# Tuning a nanobody against a Spirosoma DUF3887 protein

The target is a DUF3887 domain-containing protein from the bacterium Spirosoma pollinicola. The site spans helices, strands and connecting loops, mixing hydrophobic side chains with charged ones.

Target sequence: MNHTTLFLIAGLLAHVAQAQTFRASATNSKLDSLAKLAQRFTNNNQPDSLYALMGDDFKKAISMNRVKQVLRGINKEAGEWISLESQAVTGGVAHYKAVFKLMSFNFYISQDKQGKIYTYLFKPL

The binder is a 122-residue nanobody, starting as: QVQLAESGGGLVQAGGSLRLSCAASGRTSSLNSMGWFRQAPGKERDFVAGINLNDGRTYYADSVKGRFTITRDNYKNTLYLQMDSLKPEDTAVYYCKGVKVKDFLIPFKSVWGQGTLVTVSS

A model of the two together, with the target as the first chain:
Amino acid sequence: MNHTTLFLIAGLLAHVAQAQTFRASATNSKLDSLAKLAQRFTNNNQPDSLYALMGDDFKKAISMNRVKQVLRGINKEAGEWISLESQAVTGGVAHYKAVFKLMSFNFYISQDKQGKIYTYLFKPL
Amino acid sequence: QVQLAESGGGLVQAGGSLRLSCAASGRTSSLNSMGWFRQAPGKERDFVAGINLNDGRTYYADSVKGRFTITRDNYKNTLYLQMDSLKPEDTAVYYCKGVKVKDFLIPFKSVWGQGTLVTVSS
């Protein structure tokens, strides 16, 4: 075996590792972008825009009027959504610590095949 | 389940100080935030100061920033509002508020005290 064969093998492994890192980063970036849109629409009290991010399965369980009610409650009782602090991504679900002025939550978000919200959940710390 | 009782209001001269207290009783560990609001005659109830009970972060209405300080004594389950450099426009009934989150997507539950009157004379 010569040095040429060894270089080809090493080069292939580097490309595979880089491709996997890129796919993982792109998945996290898409969920981060979706979470930041939700944060912006929450802070701006835009329930119609937030509802438009939600997938069809989510909308079967949650109405527009319910989203309006939840957003009014958040704006009134929790205040400004200051930050999203990434914790983990497990099984396609991104977990953040969502820090608001008056309280903080564990926040979980995922997307469906169309890139719409499938999981959207605030839980107490 | 949670009861709030304010005290410490009264009449004070402009430039003076008062400290308001809000004693919390019942299932106080379930609260996610607490704060102070005030209502001047003929006006709506306005935010004064609040505290995030998860991390202790505080914030204030612009009109009171630098003059008022919110603190909490976890051992006594008491919220305080130290009010310094008082002005006649600070005259209002001051209310203590506690907020609980019951479930995800469930509306918040608020509890209010009965209020304590602060009168600042010129």

Every structure and binding change here comes from computation, not from experiment. Numbering runs sequentially along each chain, without an antibody scheme. Each step mutates the parent sequence, the best binder so far, within its binding loops, CDR1 to CDR3.

## Step 1: Positions 32, 104 and 106

Binder Asn32 rests on target Met103, Phe104 on target Leu121, and Ile106 grazes target Arg66. Would mutating asparagine 32 to alanine, phenylalanine 104 to glutamate and isoleucine 106 to proline make binding weaker or stronger?

Prediction: Stronger, most likely. This becomes the parent sequence.

Ala32 and Pro106 make only glancing contacts and Glu104 no steady one, but binder Asp103 gains a salt bridge to target Lys123. CDR3 may settle more favorably, though no single mutation can take the credit.

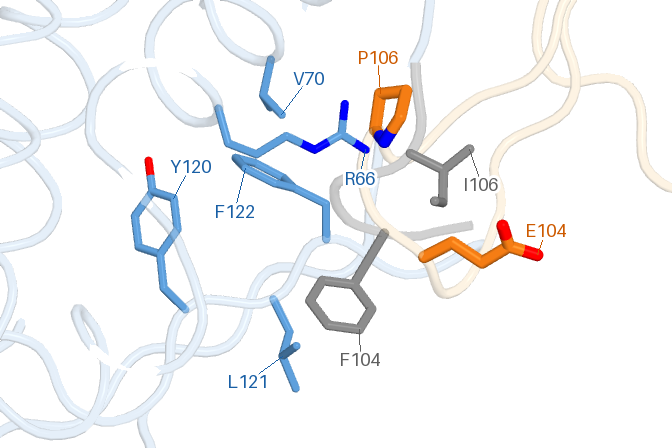
Phenylalanine 104 to glutamate and isoleucine 106 to proline (old side chains gray, new orange), with target Arg66, Val70 and Leu121 in blue. Here and below, any dashes link polar atoms that lie close in one sampled model; the discussion ignores those that don't recur across predictions.

## Step 2: Position 50

Binder Gly50, in CDR2, just brushes target Leu102. Is glycine 50 to lysine likely to harm binding?

Prediction: Yes, likely harmful. Glycine stays.

Lysine lies against target Leu102, but a long, charged side chain probably fits poorly beside that hydrophobic residue.

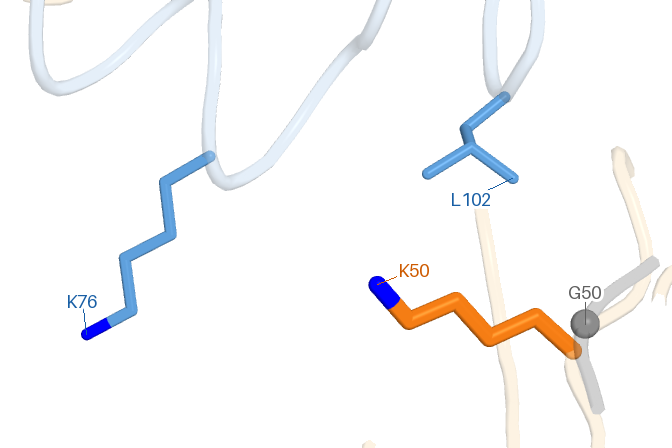
Glycine 50 to lysine, with target Lys76 and Leu102.

## Step 3: Position 52

Binder Asn52 hydrogen-bonds to the target backbone at Phe100 and Lys101 and leans on target Leu102 and Met103. Would asparagine 52 to aspartate be a gain or a loss for binding?

Prediction: A large loss is expected, so asparagine remains.

No reliable bound arrangement emerges. Aspartate keeps asparagine's shape but cannot donate side-chain hydrogen bonds, which backbone carbonyls here probably require.

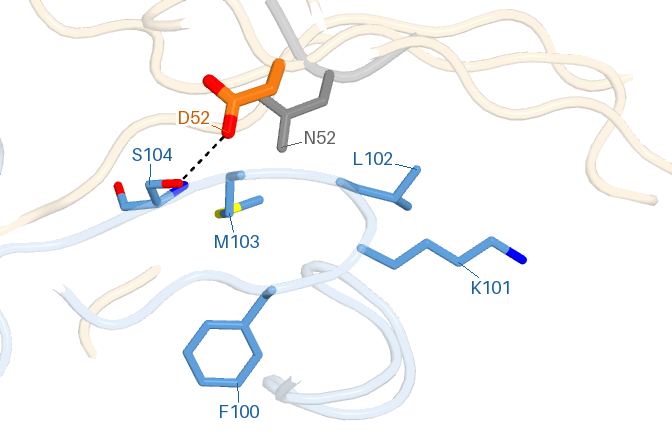
Asparagine 52 to aspartate, with target Phe100 through Ser104.

## Step 4: Position 106

Binder Pro106 skims target Arg66 and Val70. Is proline 106 to aspartate worth making?

Prediction: Not for binding; little change is expected. Proline stays.

Aspartate finds no steady partner. Binder Val101 and Phe108 gain contact with target Met103 while Tyr59 and Leu105 of the binder lose contacts, perhaps an even trade.

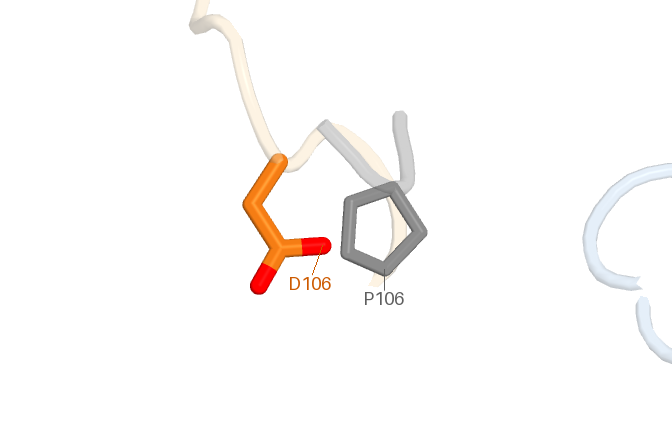
Proline 106 to aspartate, with the old binder laid onto the new pose and no target residue close enough to draw.

## Step 5: Position 97

The binder's Lys97 forms a salt bridge with target Glu77. Is lysine 97 to histidine positive, negative or null for affinity?

Prediction: Strongly negative, most likely. Lysine is kept.

The variant cannot be placed on the target with confidence. Histidine is shorter and mostly uncharged, so it presumably cannot sustain the bridge.

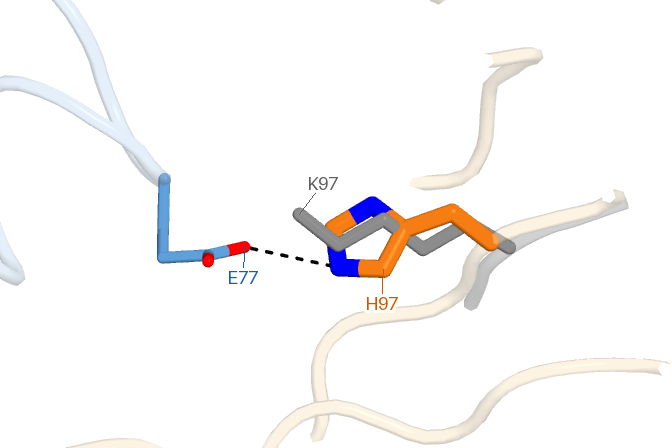
Lysine 97 to histidine, with target Glu77.

## Step 6: Position 54

Binder Asn54 touches target Ser104 and Leu125, hydrogen-bonding to the serine's backbone. Would the asparagine 54 to glutamine variant bind more weakly or more strongly?

Prediction: Probably neither; roughly equal. The parent sequence stands.

Glutamine keeps that bond and sits against target Met103 and Ser104, suggesting room for a longer amide.

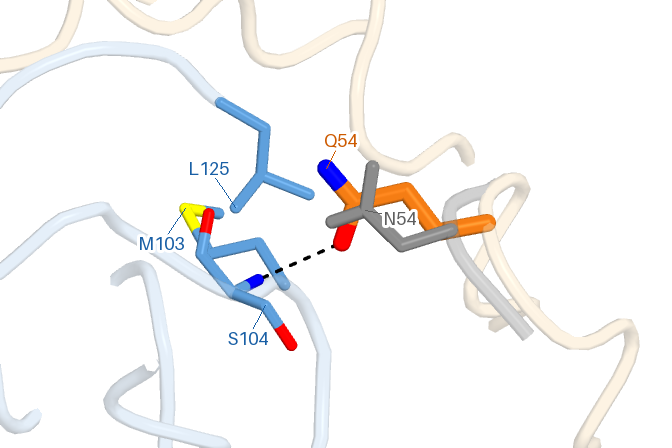
Asparagine 54 to glutamine, with target Met103, Ser104 and Leu125.

## Step 7: Position 106

Binder Pro106 has only light contact with target Arg66 and Val70. Is proline 106 to leucine likely to harm binding?

Prediction: Yes, likely harmful. Leucine is dropped.

It reaches target Ile74, Phe105 and Phe122, while CDR2 loses hydrogen bonds to target Lys101. Fitting a bulky group there may strain the loop more than the added packing repays.

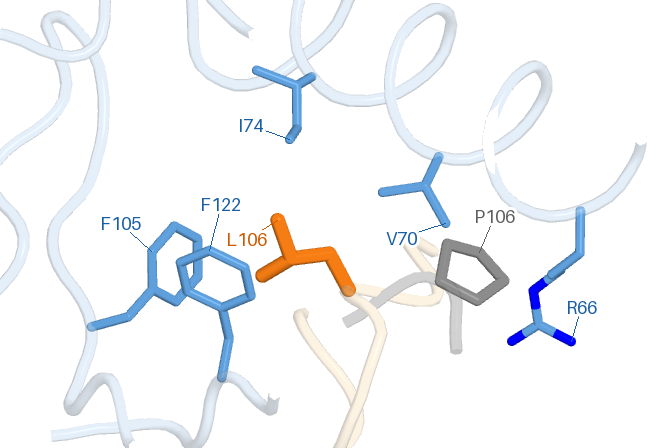
Proline 106 to leucine, with target Ile74, Phe105 and Phe122.

## Step 8: Positions 54, 101 and 103

Binder Asn54 bonds to target Ser104, Val101 meets target Phe105 and Pro124, and Asp103 pairs with target Lys123. Would asparagine 54 to arginine, valine 101 to isoleucine and aspartate 103 to tyrosine together be a gain or a loss?

Prediction: Neither one, as modelled. None is carried forward.

The binder shifts. Arg54 lies on target Ser104 and Leu125, Ile101 on target Met103 and Phe105, and Tyr103 grazes target Pro124. New hydrogen bonds from binder Asn52 may help offset the lost salt bridge.

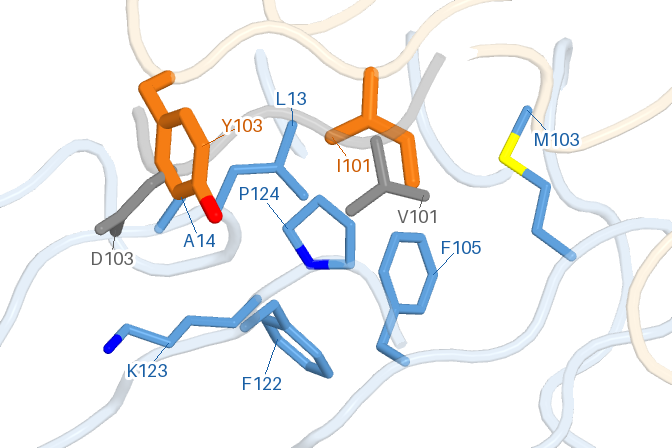
Valine 101 to isoleucine and aspartate 103 to tyrosine, with target Met103, Phe105, Lys123 and Pro124.

## Step 9: Position 99

Binder Val99 sits against target Met103. Is valine 99 to isoleucine worthwhile?

Prediction: Probably not; binding is predicted to fall. Valine stays.

Isoleucine keeps that contact and adds target Glu77. Its extra carbon may crowd the glutamate, though the contacts give no clear explanation.

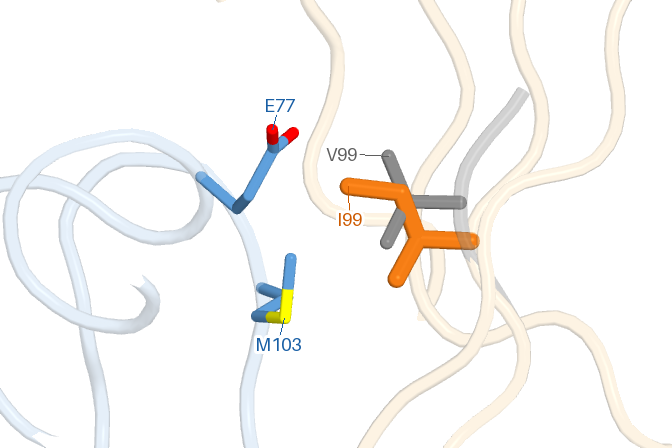
Valine 99 to isoleucine, with target Glu77 and Met103.

## Step 10: Positions 51, 57 and 101

Binder Ile51 brushes target Leu102, Arg57 skims target Ile82, Val99 and Phe100, and binder Val101 rests on target Phe105 and Pro124. Are isoleucine 51 to valine, arginine 57 to tryptophan and valine 101 to leucine jointly positive, negative or null for affinity?

Prediction: Negative, most likely. All are discarded.

Val51 and Trp57 remain peripheral, and Leu101 keeps valine's partners. CDR2 gains polar contacts, but binder Asp103 loses its bridge to target Lys123. The blame cannot be assigned to one mutation.

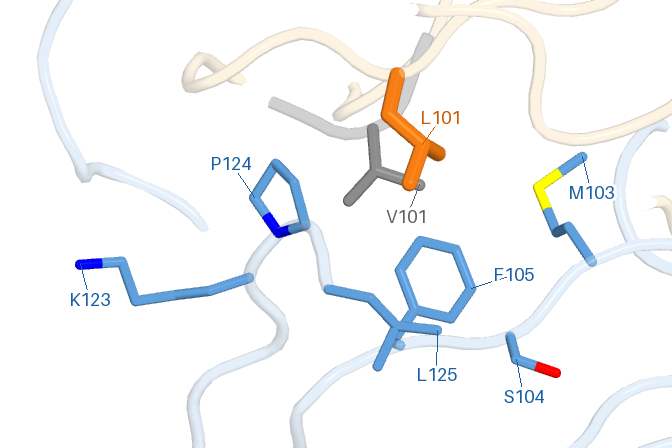
Valine 101 to leucine, with target Phe105, Lys123 and Pro124.

## Step 11: Position 50

Binder Gly50 lies just within reach of target Leu102. Would glycine 50 to aspartate make binding weaker or stronger?

Prediction: Much weaker, most likely. Glycine is retained.

No convincing complex results. With lysine also unfavorable, the trouble is probably added bulk or buried charge of either sign.

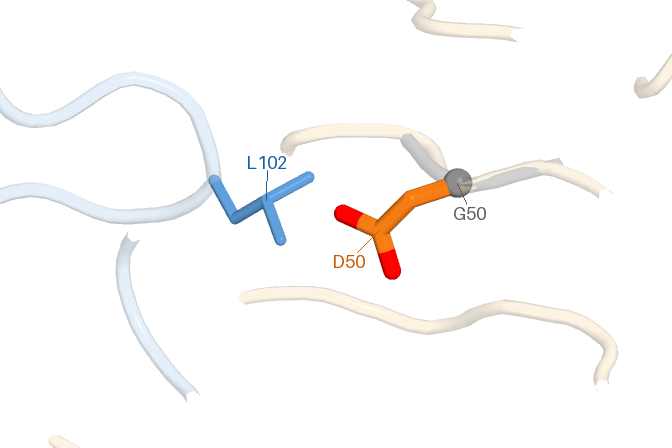
Glycine 50 to aspartate, laid onto the earlier design's pose, with target Leu102.

## Step 12: Position 52

Binder Asn52 holds the target backbone at Phe100 and Lys101. Is asparagine 52 to tyrosine likely to harm binding?

Prediction: Yes, likely very harmful. Asparagine stays.

The binder's placement becomes uncertain. Like aspartate, the large ring probably cannot reproduce the amide's hydrogen bonds.

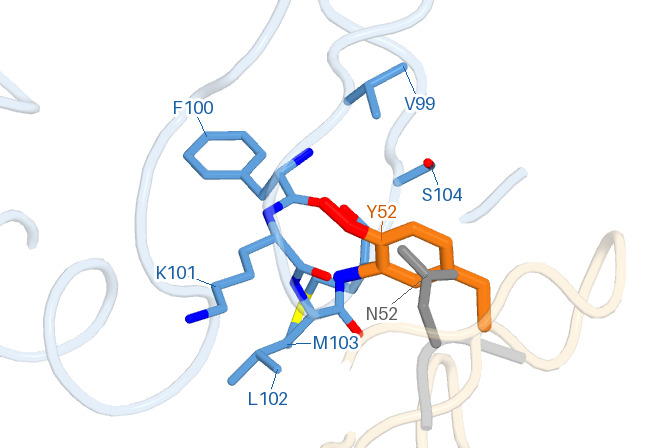
Asparagine 52 to tyrosine, with target Val99 through Ser104.

## Step 13: Position 54

Binder Asn54 bonds to the backbone of target Ser104 and touches target Leu125. Would asparagine 54 to glutamate be a gain or a loss?

Prediction: A computed gain in binding. This is the new parent sequence.

Glu54 still contacts both, hydrogen-bonds to the serine and adds a salt bridge to the target's Lys97. Since similarly sized glutamine makes no difference, the negative charge is the likely benefit.

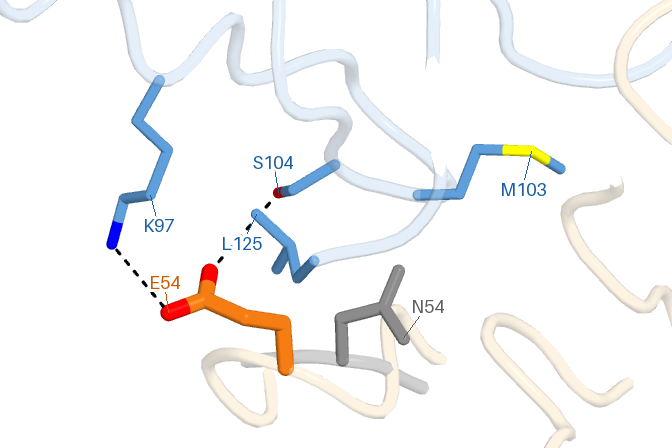
Asparagine 54 to glutamate, with target Lys97, Ser104 and Leu125.

## Step 14: Position 27

Binder Arg27, in CDR1, has no lasting target contact. Is arginine 27 to lysine worth making?

Prediction: Not for binding; no real change is expected. Arginine remains.

Lysine is equally unengaged, so the target probably senses little of this charge-preserving swap.

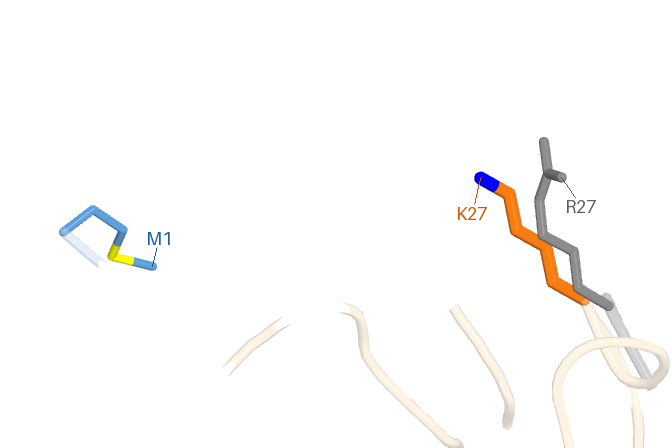
Arginine 27 to lysine, with target Met1.

## Step 15: Position 103

Binder Asp103 lies against target Lys123 in a salt bridge. Is aspartate 103 to phenylalanine positive, negative or null for affinity?

Prediction: Strongly negative, most likely. Aspartate is kept.

Phe103 meets target Thr4 and Pro124 instead, and binder Leu105 and Pro107 lose helix contacts. Tyrosine is tolerated here alongside other mutations in step 8, so disturbed CDR3 packing may matter as well as the lost charge.

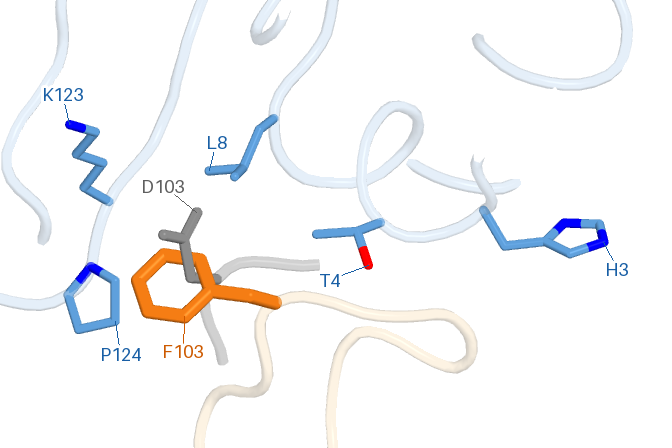
Aspartate 103 to phenylalanine, with target Thr4, Lys123 and Pro124.

## Step 16: Position 106

Binder Pro106 now only grazes target Arg66. Would the proline 106 to phenylalanine variant bind more weakly or more strongly?

Prediction: More weakly, most likely. Proline stays.

The ring settles on target Val70, Ile74 and Phe122, while binder Pro107 loses target Ile74 and Phe105. As with leucine, bulk here seems to disturb the loop's fit.

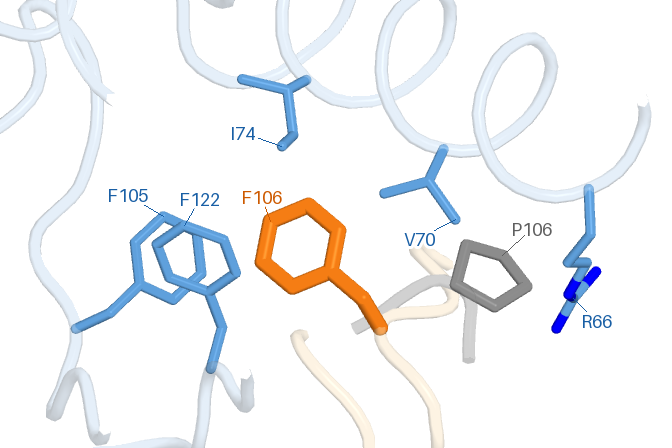
Proline 106 to phenylalanine, with target Val70, Ile74 and Phe122.

## Step 17: Position 102

Binder Lys102 brushes target Phe122 and Pro124. Is lysine 102 to valine likely to harm binding?

Prediction: No, likely neutral. The parent sequence is unchanged.

Valine only skims target Phe122, suggesting that neither side chain contributes much.

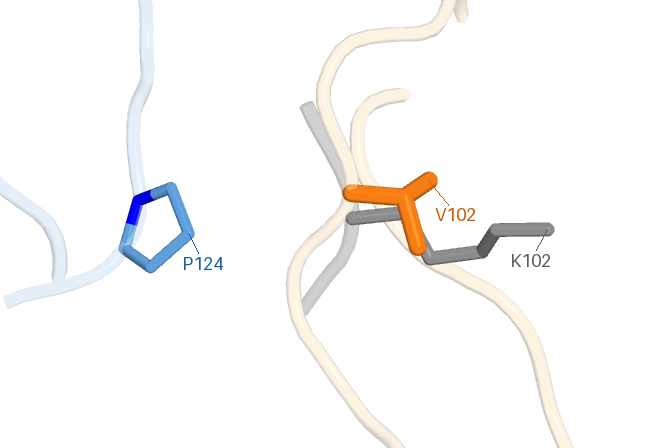
Lysine 102 to valine, with target Pro124.

## Step 18: Position 107

Binder Pro107 nestles against target Ile74, Phe105 and Phe122. Would proline 107 to asparagine be a gain or a loss?

Prediction: A modelled gain in binding, and the mutation is kept.

Asn107 merely brushes target Arg66 and Gln69, while binder Pro106 takes over the hydrophobic patch. Binder Glu104 bonds backbone to backbone with target Phe122, and binder Asp103 now pairs with target Arg66. Removing one of two adjacent prolines may let CDR3 relax into a better fit.

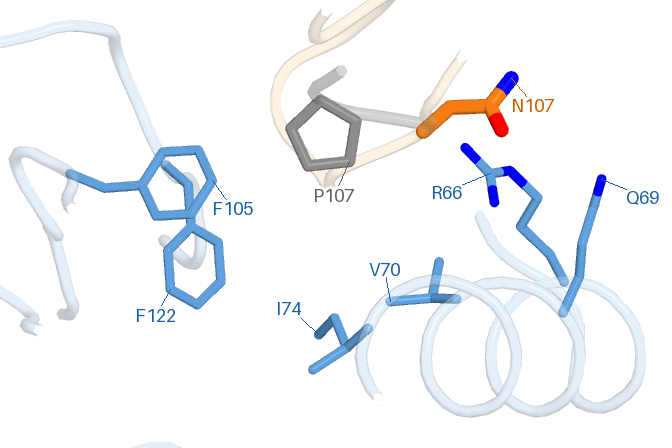
Proline 107 to asparagine, with target Arg66, Gln69, Ile74, Phe105 and Phe122.

## The resulting design

The best design combines the mutations of steps 1, 13 and 18: Ala32, Glu54, Glu104, Pro106 and Asn107. It is predicted to bind far better than the starting nanobody, with a confidently modelled interface.

Final sequence: QVQLAESGGGLVQAGGSLRLSCAASGRTSSLASMGWFRQAPGKERDFVAGINLEDGRTYYADSVKGRFTITRDNYKNTLYLQMDSLKPEDTAVYYCKGVKVKDELPNFKSVWGQGTLVTVSS

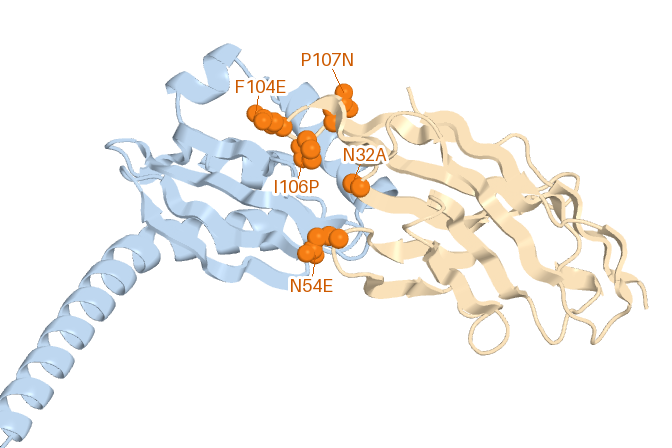
The final complex, target pale blue and binder pale orange, with side chains that differ from the start as orange spheres.

## What this target wants

In CDR2, the predictions favor glycine at 50 beside target Leu102, asparagine at 52 to hydrogen-bond with the target backbone, and glutamate at 54 to reach target Lys97.

In CDR3, they favor lysine at 97 opposite target Glu77 and aspartate at 103 near target Arg66 or Lys123. Compact hydrophobic residues suit the patch formed by target Ile74, Met103, Phe105 and Phe122: valine at binder positions 99 and 101 and proline at 106, followed by a more flexible asparagine at 107. Binder Ser33, Tyr59, Leu105, Phe108 and Ser110 also carry contacts, though none is tested.

The predictions argue against charged side chains at binder position 50, replacing Asn52 or Lys97, phenylalanine at 103, and extra bulk at 99 or 106. Larger hydrophobic residues can touch more of this target and still lower predicted binding.